# Designing a binder for a flagellar operon protein

The target is a flagellar operon protein from Bacillales.

Target sequence: MNPIERYAYYPPSVVGEGAIERRTDSDRQKESSSFKQTLTEELNQLPVKLTKHAKDRFIQRNIHLSSQDWNQIYLKMKQAGKMGIGDSLVLTRKAALVVNAPRNMVITAMDLQEASSHIFTNINGTIVINH

Starting binder sequence: NEEEEGGEGGEEGRERRREEERLRRKAVAQAYFLYEEFMRRGEPELAEFSAMLIPIASLAPLVSIYFRLLRKFRRFLERNYPQYAGLIQ

A model of the two together, with the target as the first chain:
Amino acid sequence: MNPIERYAYYPPSVVGEGAIERRTDSDRQKESSSFKQTLTEELNQLPVKLTKHAKDRFIQRNIHLSSQDWNQIYLKMKQAGKMGIGDSLVLTRKAALVVNAPRNMVITAMDLQEASSHIFTNINGTIVINH
Amino acid sequence: NEEEEGGEGGEEGRERRREEERLRRKAVAQAYFLYEEFMRRGEPELAEFSAMLIPIASLAPLVSIYFRLLRKFRRFLERNYPQYAGLIQ
């Protein structure tokens, strides 16, 4: 079945045949941008705050953390905040994050290749996640 | 390690927390599944949306927030990627 070729002809409607078949870049981009904006707003309201920089990194770099990783990060940040630890380096199998536990905030994120050449300063603790 | 209060209030609060946790685990597993599927299928934009849903499923105050967004994602797929709409049930 060709799911897009159904509208190969120019239909009687004023909308071009390509608008339905392929979803032109304009049509898809509008709906994609609207949905992405909705997701971004919800990310901004999470109990763990993400800086604008961190949000951009998760979205643009396709950084993927598992539910177990996020749960461990959250629990460790709560623990670190009770200890008065400020900025911490979080190391996972897929990414490195800089977090501020007292502020419940992810400051930045990067893949491990970038992290391997990065110099982290003012880190008061390190959190290692083994999955 | 927080001790639950006795009586009906403590029991209901504990049960509601367990149900919320069960739903959250399902939500996170689903968001992860969608991310992996869209990466495997060569759909980086859809994988990006799925990746954004993972922290929402994990951290939103109510898991119902995730499910509302998932429903909106399904409708987006129905309109723009109908071959994938069945991935969201």
């Amino acid at each position: 079945m060709n799911p897009i070729e159904r509208y190969a002809y120019y239909p009687p409607s004023v909308v071009g045949e390509g608008a339905i078949e392929r979803r032109t870049d304009s049509d898809r981009q509008k709906e994609s941008s609207s949905f992405k904006q909705t997701l971004t707003e919800e990310l901004n309201q999470l109990p763990v705050k993400l800086t604008k920089h961190a949000k951009d990194r998760f979205i643009q770099r396709n950084i993927h953390l598992s539910s177990q990783d996020w749960n461990q990060i959250y629990l460790k940040m709560k623990q670190a905040g009770k200890m008065g630890i400020g900025d911490s380096l979080v190391l996972t199998r897929k990414a490195a994050l800089v977090v501020n536990a007292p502020r419940n905030m992810v400051i930045t994120a990067m893949d491990l290749q970038e992290a391997s050449s990065h110099i982290f300063t003012n880190i008061n603790g390190t959190i290692v996640i083994n999955h | 390690n927080e001790e639950e209060e006795g009586g009906e209030g403590g029991e209901e609060g504990r049960e509601r927390r367990r149900e919320e946790e069960r739903l959250r685990r399902k939500a996170v597993a689903q968001a992860y599944f969608l991310y992996e599927e869209f990466m495997r299928r060569g759909e980086p934009e859809l994988a990006e949306f799925s990746a954004m849903l993972i922290p929402i499923a994990s951290l939103a105050p109510l898991v119902s927030i995730y499910f509302r967004l998932l429903r909106k994602f399904r409708r987006f797929l129905e309109r723009n990627y109908p071959q994938y709409a069945g991935l969201i049930q």

All structures and outcomes here are computed predictions about the binding interface, not measurements.

## Mutant 1

Binder S58, in helix 2, only grazes target W70. Is S to M at position 58 an upgrade on the starting design?

Yes, a large predicted upgrade. M58 rests against target L50 and F58, and binder L59 also gains contact with L50. The longer, nonpolar side chain probably reaches a hydrophobic patch that serine leaves uncovered. This mutant becomes the parent, the best design so far and the base for further changes.

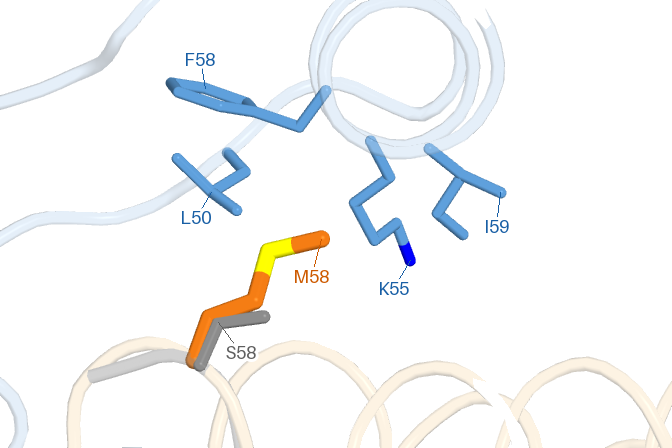
S to M at position 58, with the old side chain in gray, the new in orange, and target L50, K55, F58 and I59 in blue. Dashes in these pictures mark polar contacts in a single prediction; the text goes by what most predictions agree on, which may be fewer bonds.

## Mutant 2

Binder E78, in helix 3, has no consistent contact with the target. Does E to Q at position 78 make the association less stable?

No, predicted stability is about the same. Q78 also finds no lasting partner, so this charge seems to matter little. The parent stays.

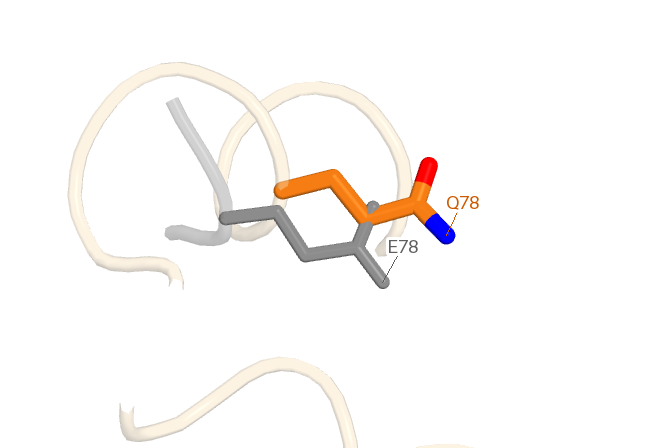
E to Q at position 78, with no target residue near enough to draw.

## Mutant 3

Binder N80, in helix 3, touches target R28 and hydrogen-bonds to target E31. What does N to D at position 80 mean for predicted binding?

Decline. D80 still touches R28 but loses the bond to E31, and binder E45 and Y81 lose their polar links to R28. Aspartate lacks asparagine's hydrogen-bond donor and probably repels the glutamate. N80 is retained.

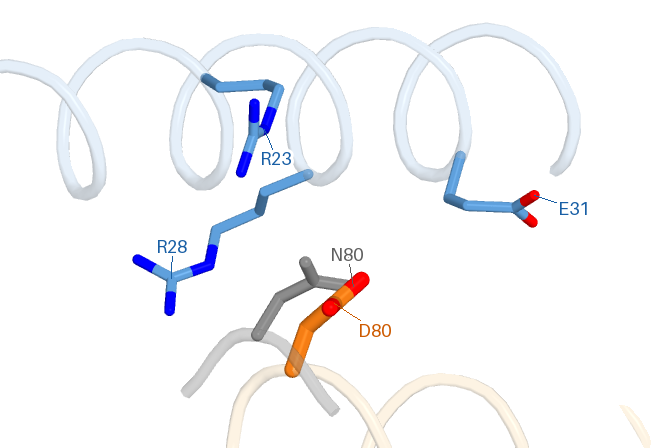
N to D at position 80, beside target R23, R28 and E31.

## Mutant 4

Binder F76, in helix 3, lies against target E31 and S32. Is it true that, with F to N at position 76, the binder no longer binds as well as the parent?

True, it is predicted to bind far less well. The mutant cannot be placed reliably on the target, so its contacts are unknown. A small polar amide probably cannot replace the ring's broad surface. F76 stays.

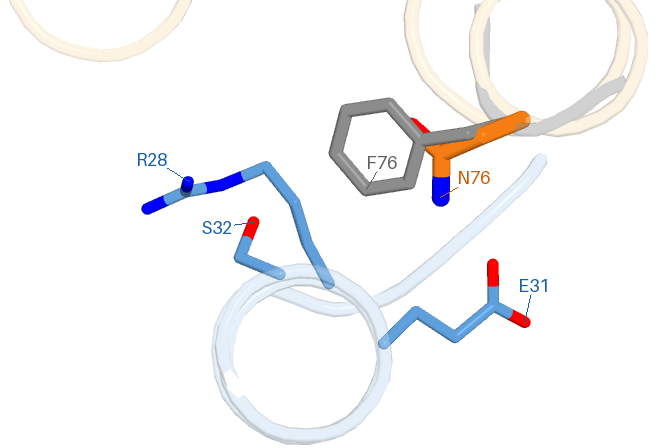
F to N at position 76, overlaid on the parent's pose near target R28, E31 and S32.

## Mutant 5

Binder L53, in helix 2, presses against target L39. Does L to V at position 53 hurt or help binding?

It hurts predicted binding badly. V53 hardly reaches L39, and the polar links from binder E45 and Y81 to target R28 disappear. Valine is still nonpolar, but it is shorter and less suited to a helix, which may loosen the fit. The parent keeps L53.

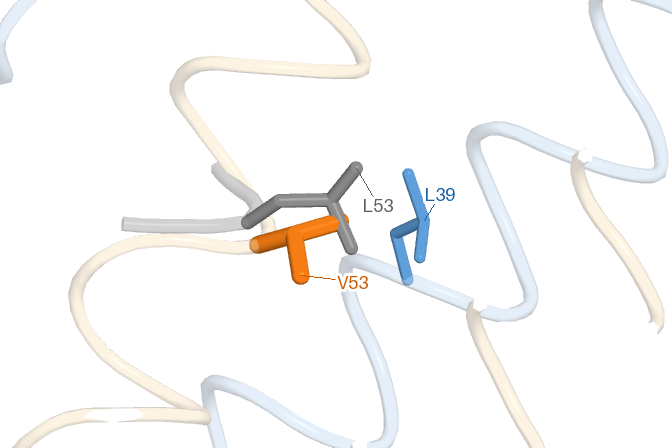
L to V at position 53, with target L39.

## Mutant 6

Binder Y81, in a loop, leans on target R28 and hydrogen-bonds to it. Is Y to F at position 81 an upgrade?

No, the prediction is more of a sidegrade. F81 keeps the ring contact without the hydrogen bond. Salt bridges from binder E45 to target R28 and from binder R68 to target E42 also go. The hydroxyl appears dispensable, but the change is not adopted.

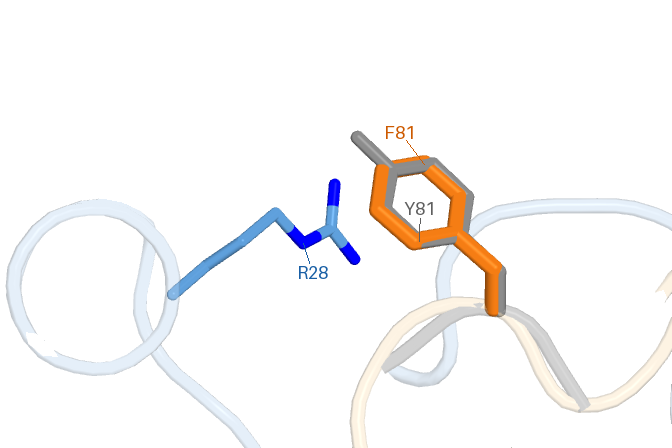
Y to F at position 81, with target R28.

## Mutant 7

Binder L59, in helix 2, nestles among target L46, V48, L50 and W70. Does L to K at position 59 make the association less stable?

Yes, the modelled association becomes less stable. K59 still contacts L46, L50 and W70 and hydrogen-bonds to the V48 backbone, while binder R68 loses its bridge to target E42. The new bond probably does not repay the cost of putting a charge among hydrophobic residues. L59 remains.

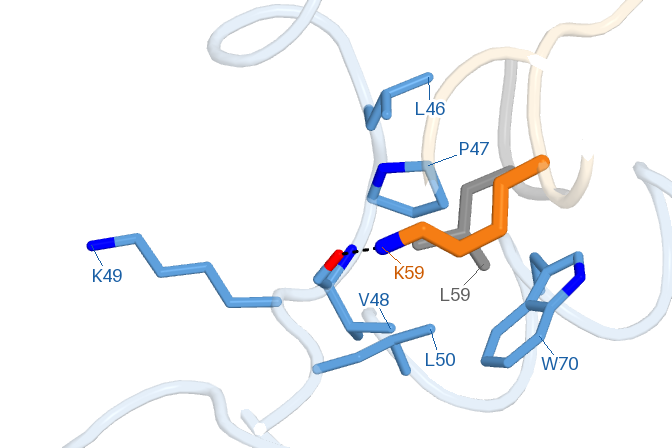
L to K at position 59, among target L46, V48, L50 and W70.

## Mutant 8

Binder M58 covers target L50 and F58 from helix 2. What verdict describes the predicted effect of M to Q at position 58 on binding?

Decline. Q58 gives up both contacts and only brushes target W70, as serine does. Glutamine is about as long as methionine, which suggests that this patch needs nonpolar character as well as reach. M58 is kept.

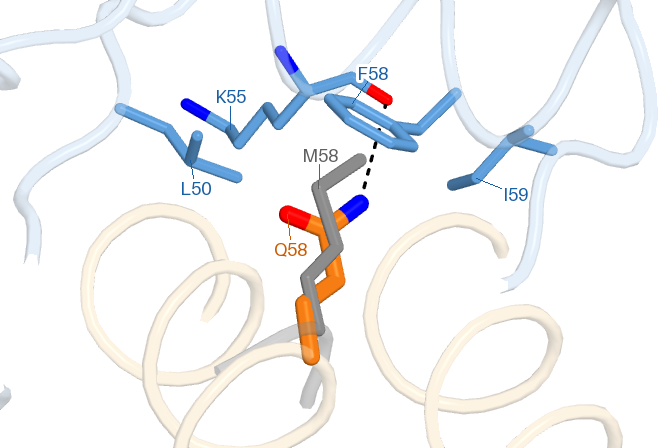
M to Q at position 58, near target L50, K55, F58 and I59.

## Mutant 9

Binder R79, in helix 3, forms a salt bridge with target E31 but also lies against the like-charged target R23. With R to L at position 79, is it true that binding falls below the parent's?

False, it is predicted to bind about as well. L79 only skims E31, and binder E45, R68 and Y81 lose polar links to the target. Relief from repulsion may roughly offset the lost contacts. The parent is unchanged.

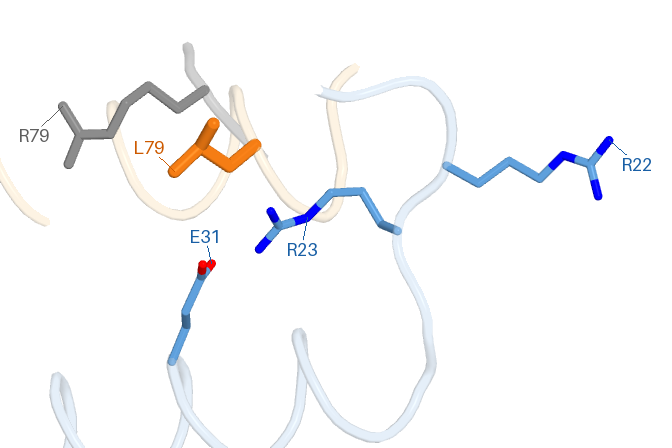
R to L at position 79, near target R22, R23 and E31.

## Mutant 10

Binder P55, in helix 2, meets target L43 and K55. Does P to Y at position 55 hurt or help binding?

It is predicted to hurt. Y55 keeps both partners and adds target L50, while binder E45 loses its bridge to target R28. These contacts do not readily explain the decline, though the ring may be too bulky here. P55 stays.

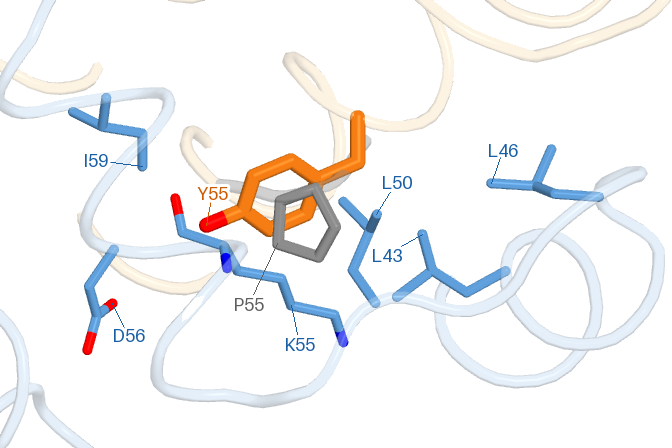
P to Y at position 55, with target L43, L46, L50 and K55.

## Mutant 11

Binder R24, in helix 1, hydrogen-bonds to target S67. Is R to L at position 24 an upgrade?

No, it is a predicted sidegrade. L24 loses that bond and lightly touches target H64 and L65. Backbone hydrogen bonds appear from binder M58 to target W70 and from binder N80 to target R28, while binder E45 and Y81 lose their polar links to R28. The gains and losses may cancel, and the parent keeps R24.

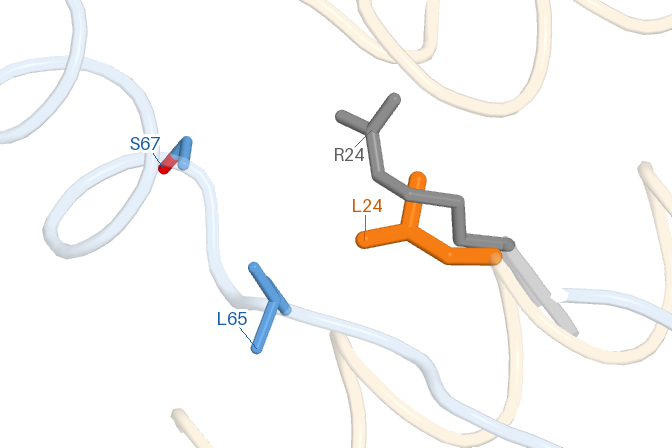
R to L at position 24, beside target L65 and S67.

## Mutant 12

Binder E45, in helix 2, makes a salt bridge with target R28 and a hydrogen bond to target S32. Does E to L at position 45 make the association less stable?

Yes, computed stability falls. L45 makes neither bond and scarcely meets S32, and binder Y81 loses its hydrogen bond to R28. Other mutants shed the R28 links without penalty, so the cost may lie in losing the S32 bond or placing leucine in polar surroundings. E45 is retained.

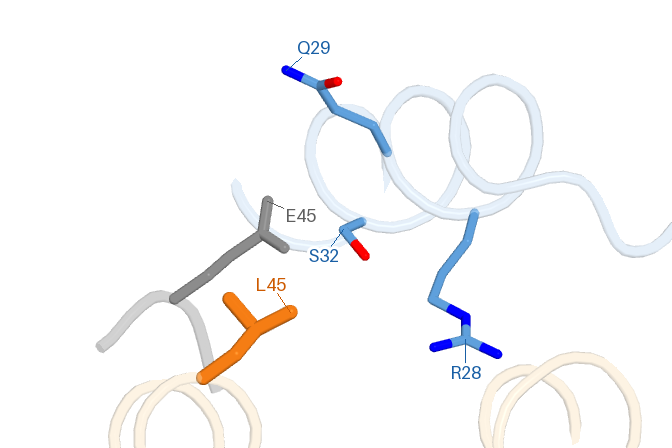
E to L at position 45, near target R28, Q29 and S32.

## Mutant 13

Binder I56, in helix 2, sits against target E42 and L43. What is the predicted binding consequence of I to Y at position 56?

Decline, and a steep one. No trustworthy bound arrangement emerges, so there are no contacts to read. Tyrosine may simply be too large for the space against the target's helix. The parent keeps I56.

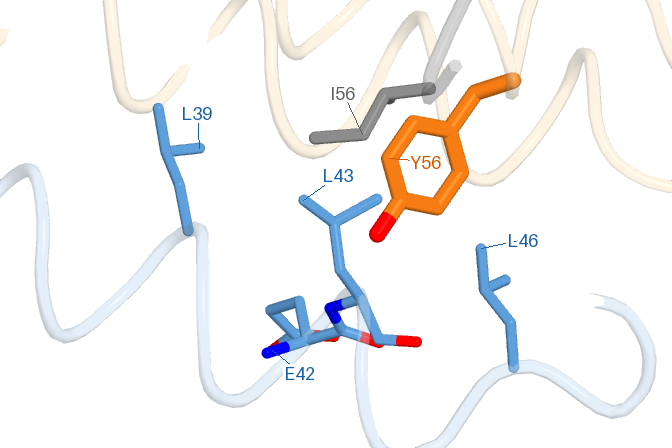
I to Y at position 56, with target L39, E42, L43 and L46.

## Mutant 14

Binder I54, in helix 2, contacts target K55 and I59. Is it true that I to F at position 54 leaves the binder binding less well than the parent?

False, it is now predicted to bind better. F54 contacts target F58, I59, N62 and I63. Binder Y35 and A51 also reach I59, and binder Y32 reaches N62, although binder E45 and Y81 lose their polar links to target R28. The ring probably fills out this largely hydrophobic patch and draws its neighbours in. This mutant becomes the parent.

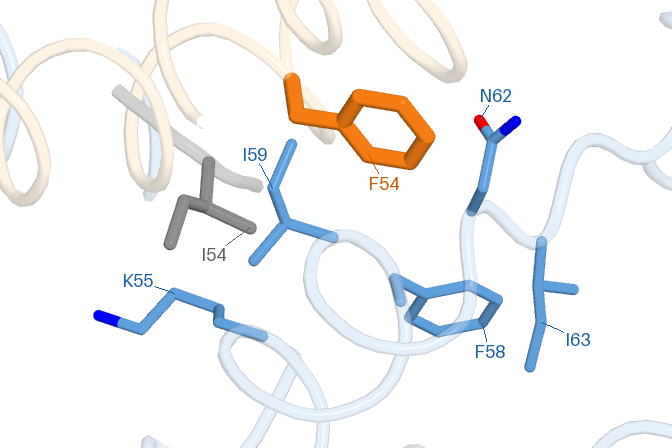
I to F at position 54, among target K55, F58, I59, N62 and I63.

## Mutant 15

Binder L53 faces target L39 from within helix 2. Does L to P at position 53 hurt or help binding?

It hurts greatly in the prediction, and the mutant's placement on the target is uncertain. Proline removes leucine's reach and may distort the helix. Together with the valine result, this suggests a need for a long, helix-friendly side chain. L53 stays.

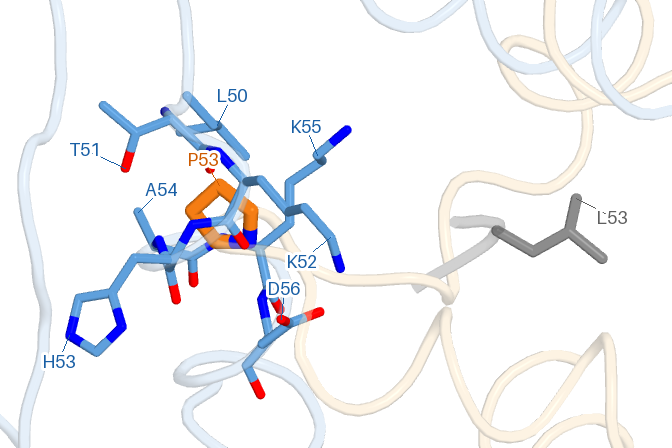
L to P at position 53, overlaid on the parent's pose, with target residues L50 through D56.

## Mutant 16

Binder R79, in helix 3, still pairs with target E31 while touching the positively charged target R23. Is R to M at position 79 an upgrade?

Yes, a predicted upgrade. M79 gives up the salt bridge but stays against R23. Elsewhere, binder E21 gains a hydrogen bond to the backbone of target S67, and binder P55 leaves target K55. Methionine probably helps by removing repulsion while keeping the R23 contact, which leucine, tried in an earlier parent, loses. The change is carried into the new parent.

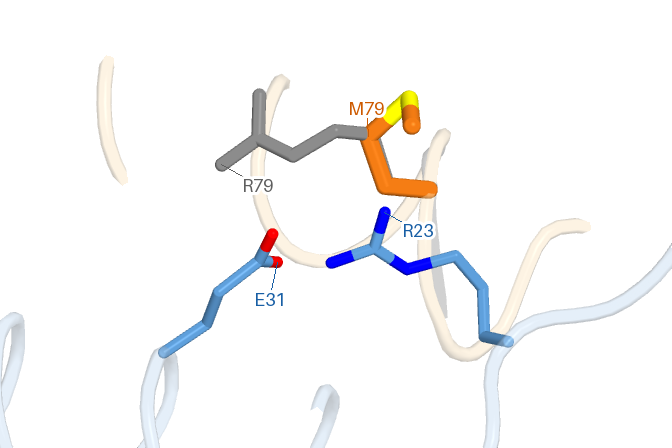
R to M at position 79, beside target R23 and E31.

## Mutant 17

Binder F49, in helix 2, is surrounded by target S32, F35, K36 and L39. Does F to Y at position 49 make the association less stable?

Yes, it is predicted to be far less stable. Y49 keeps all of these partners but S32. Binder R68 loses its bridge to target E42 and binder N80 its contact with target R28, while binder P55 regains target K55. The added hydroxyl may not fit this snug site, shifting the binder. F49 remains.

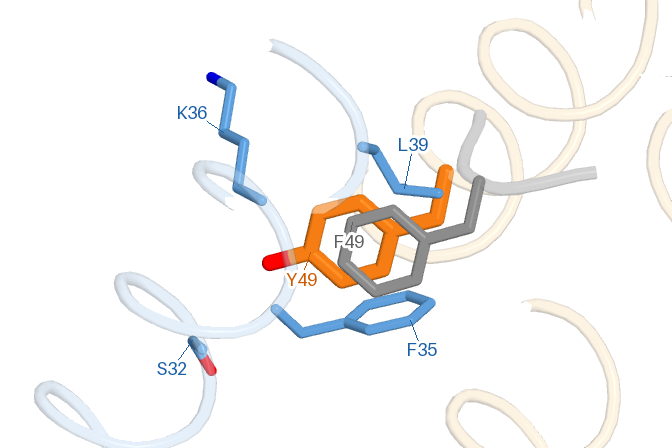
F to Y at position 49, among target S32, F35, K36 and L39.

## Mutant 18

The parent's F49 has the same neighbours, target S32, F35, K36 and L39. What effect does F to M at position 49 have on predicted binding?

None. M49 touches the same residues, while binder E45 trades its hydrogen bond to S32 for a salt bridge with K36. The site seems to need a well-fitting nonpolar group, which need not be aromatic. The parent stands.

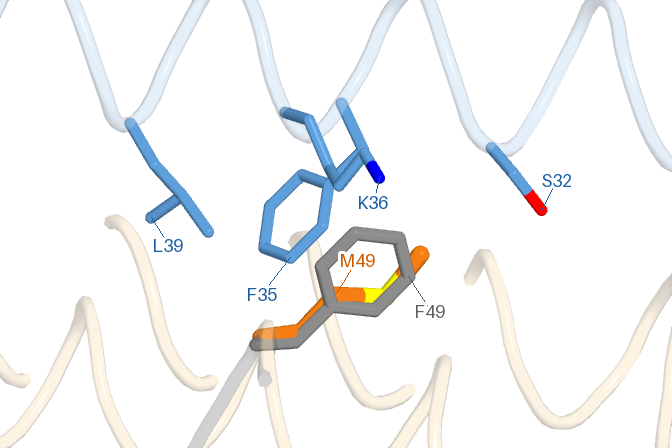
F to M at position 49, among target S32, F35, K36 and L39.

## What does this target want from a binder?

The best design overall is mutant 16, which is predicted to bind far better than the start and has a confidently modelled interface. It carries S to M at position 58, I to F at position 54 and R to M at position 79.

Final binder sequence: NEEEEGGEGGEEGRERRREEERLRRKAVAQAYFLYEEFMRRGEPELAEFSAMLFPIAMLAPLVSIYFRLLRKFRRFLEMNYPQYAGLIQ

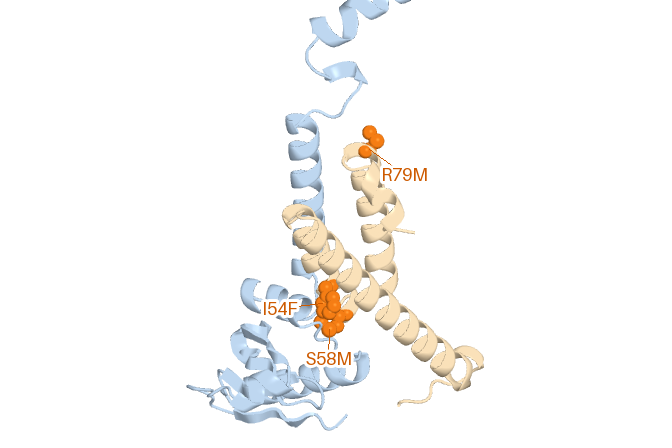
The whole final complex, with the target in pale blue, the binder in pale orange and the side chains that differ from the start as orange spheres.

The predictions favor a closely fitted hydrophobic face on binder helix 2. Methionine at 58 and phenylalanine at 54 cover the patch around target F58 and I59, and leucine at 59 meets target L46, L50 and W70. Along the target helix from S32 to L43, they favor phenylalanine or methionine at 49, leucine at 53, proline at 55 and isoleucine at 56, with phenylalanine at 76 contributing from helix 3.

At the polar edge, they favor glutamate at binder position 45 near target S32, asparagine at 80 beside target E31, and uncharged methionine at 79 against target R23. Binder positions 24, 78 and 81 tolerate the changes tried.

The predictions argue against charge or polarity at binder positions 49, 58, 59 and 76, a bulky tyrosine at 55 or 56, and shorter, helix-unfriendly residues at 53. They also disfavor leucine at 45 and a negative charge at 80.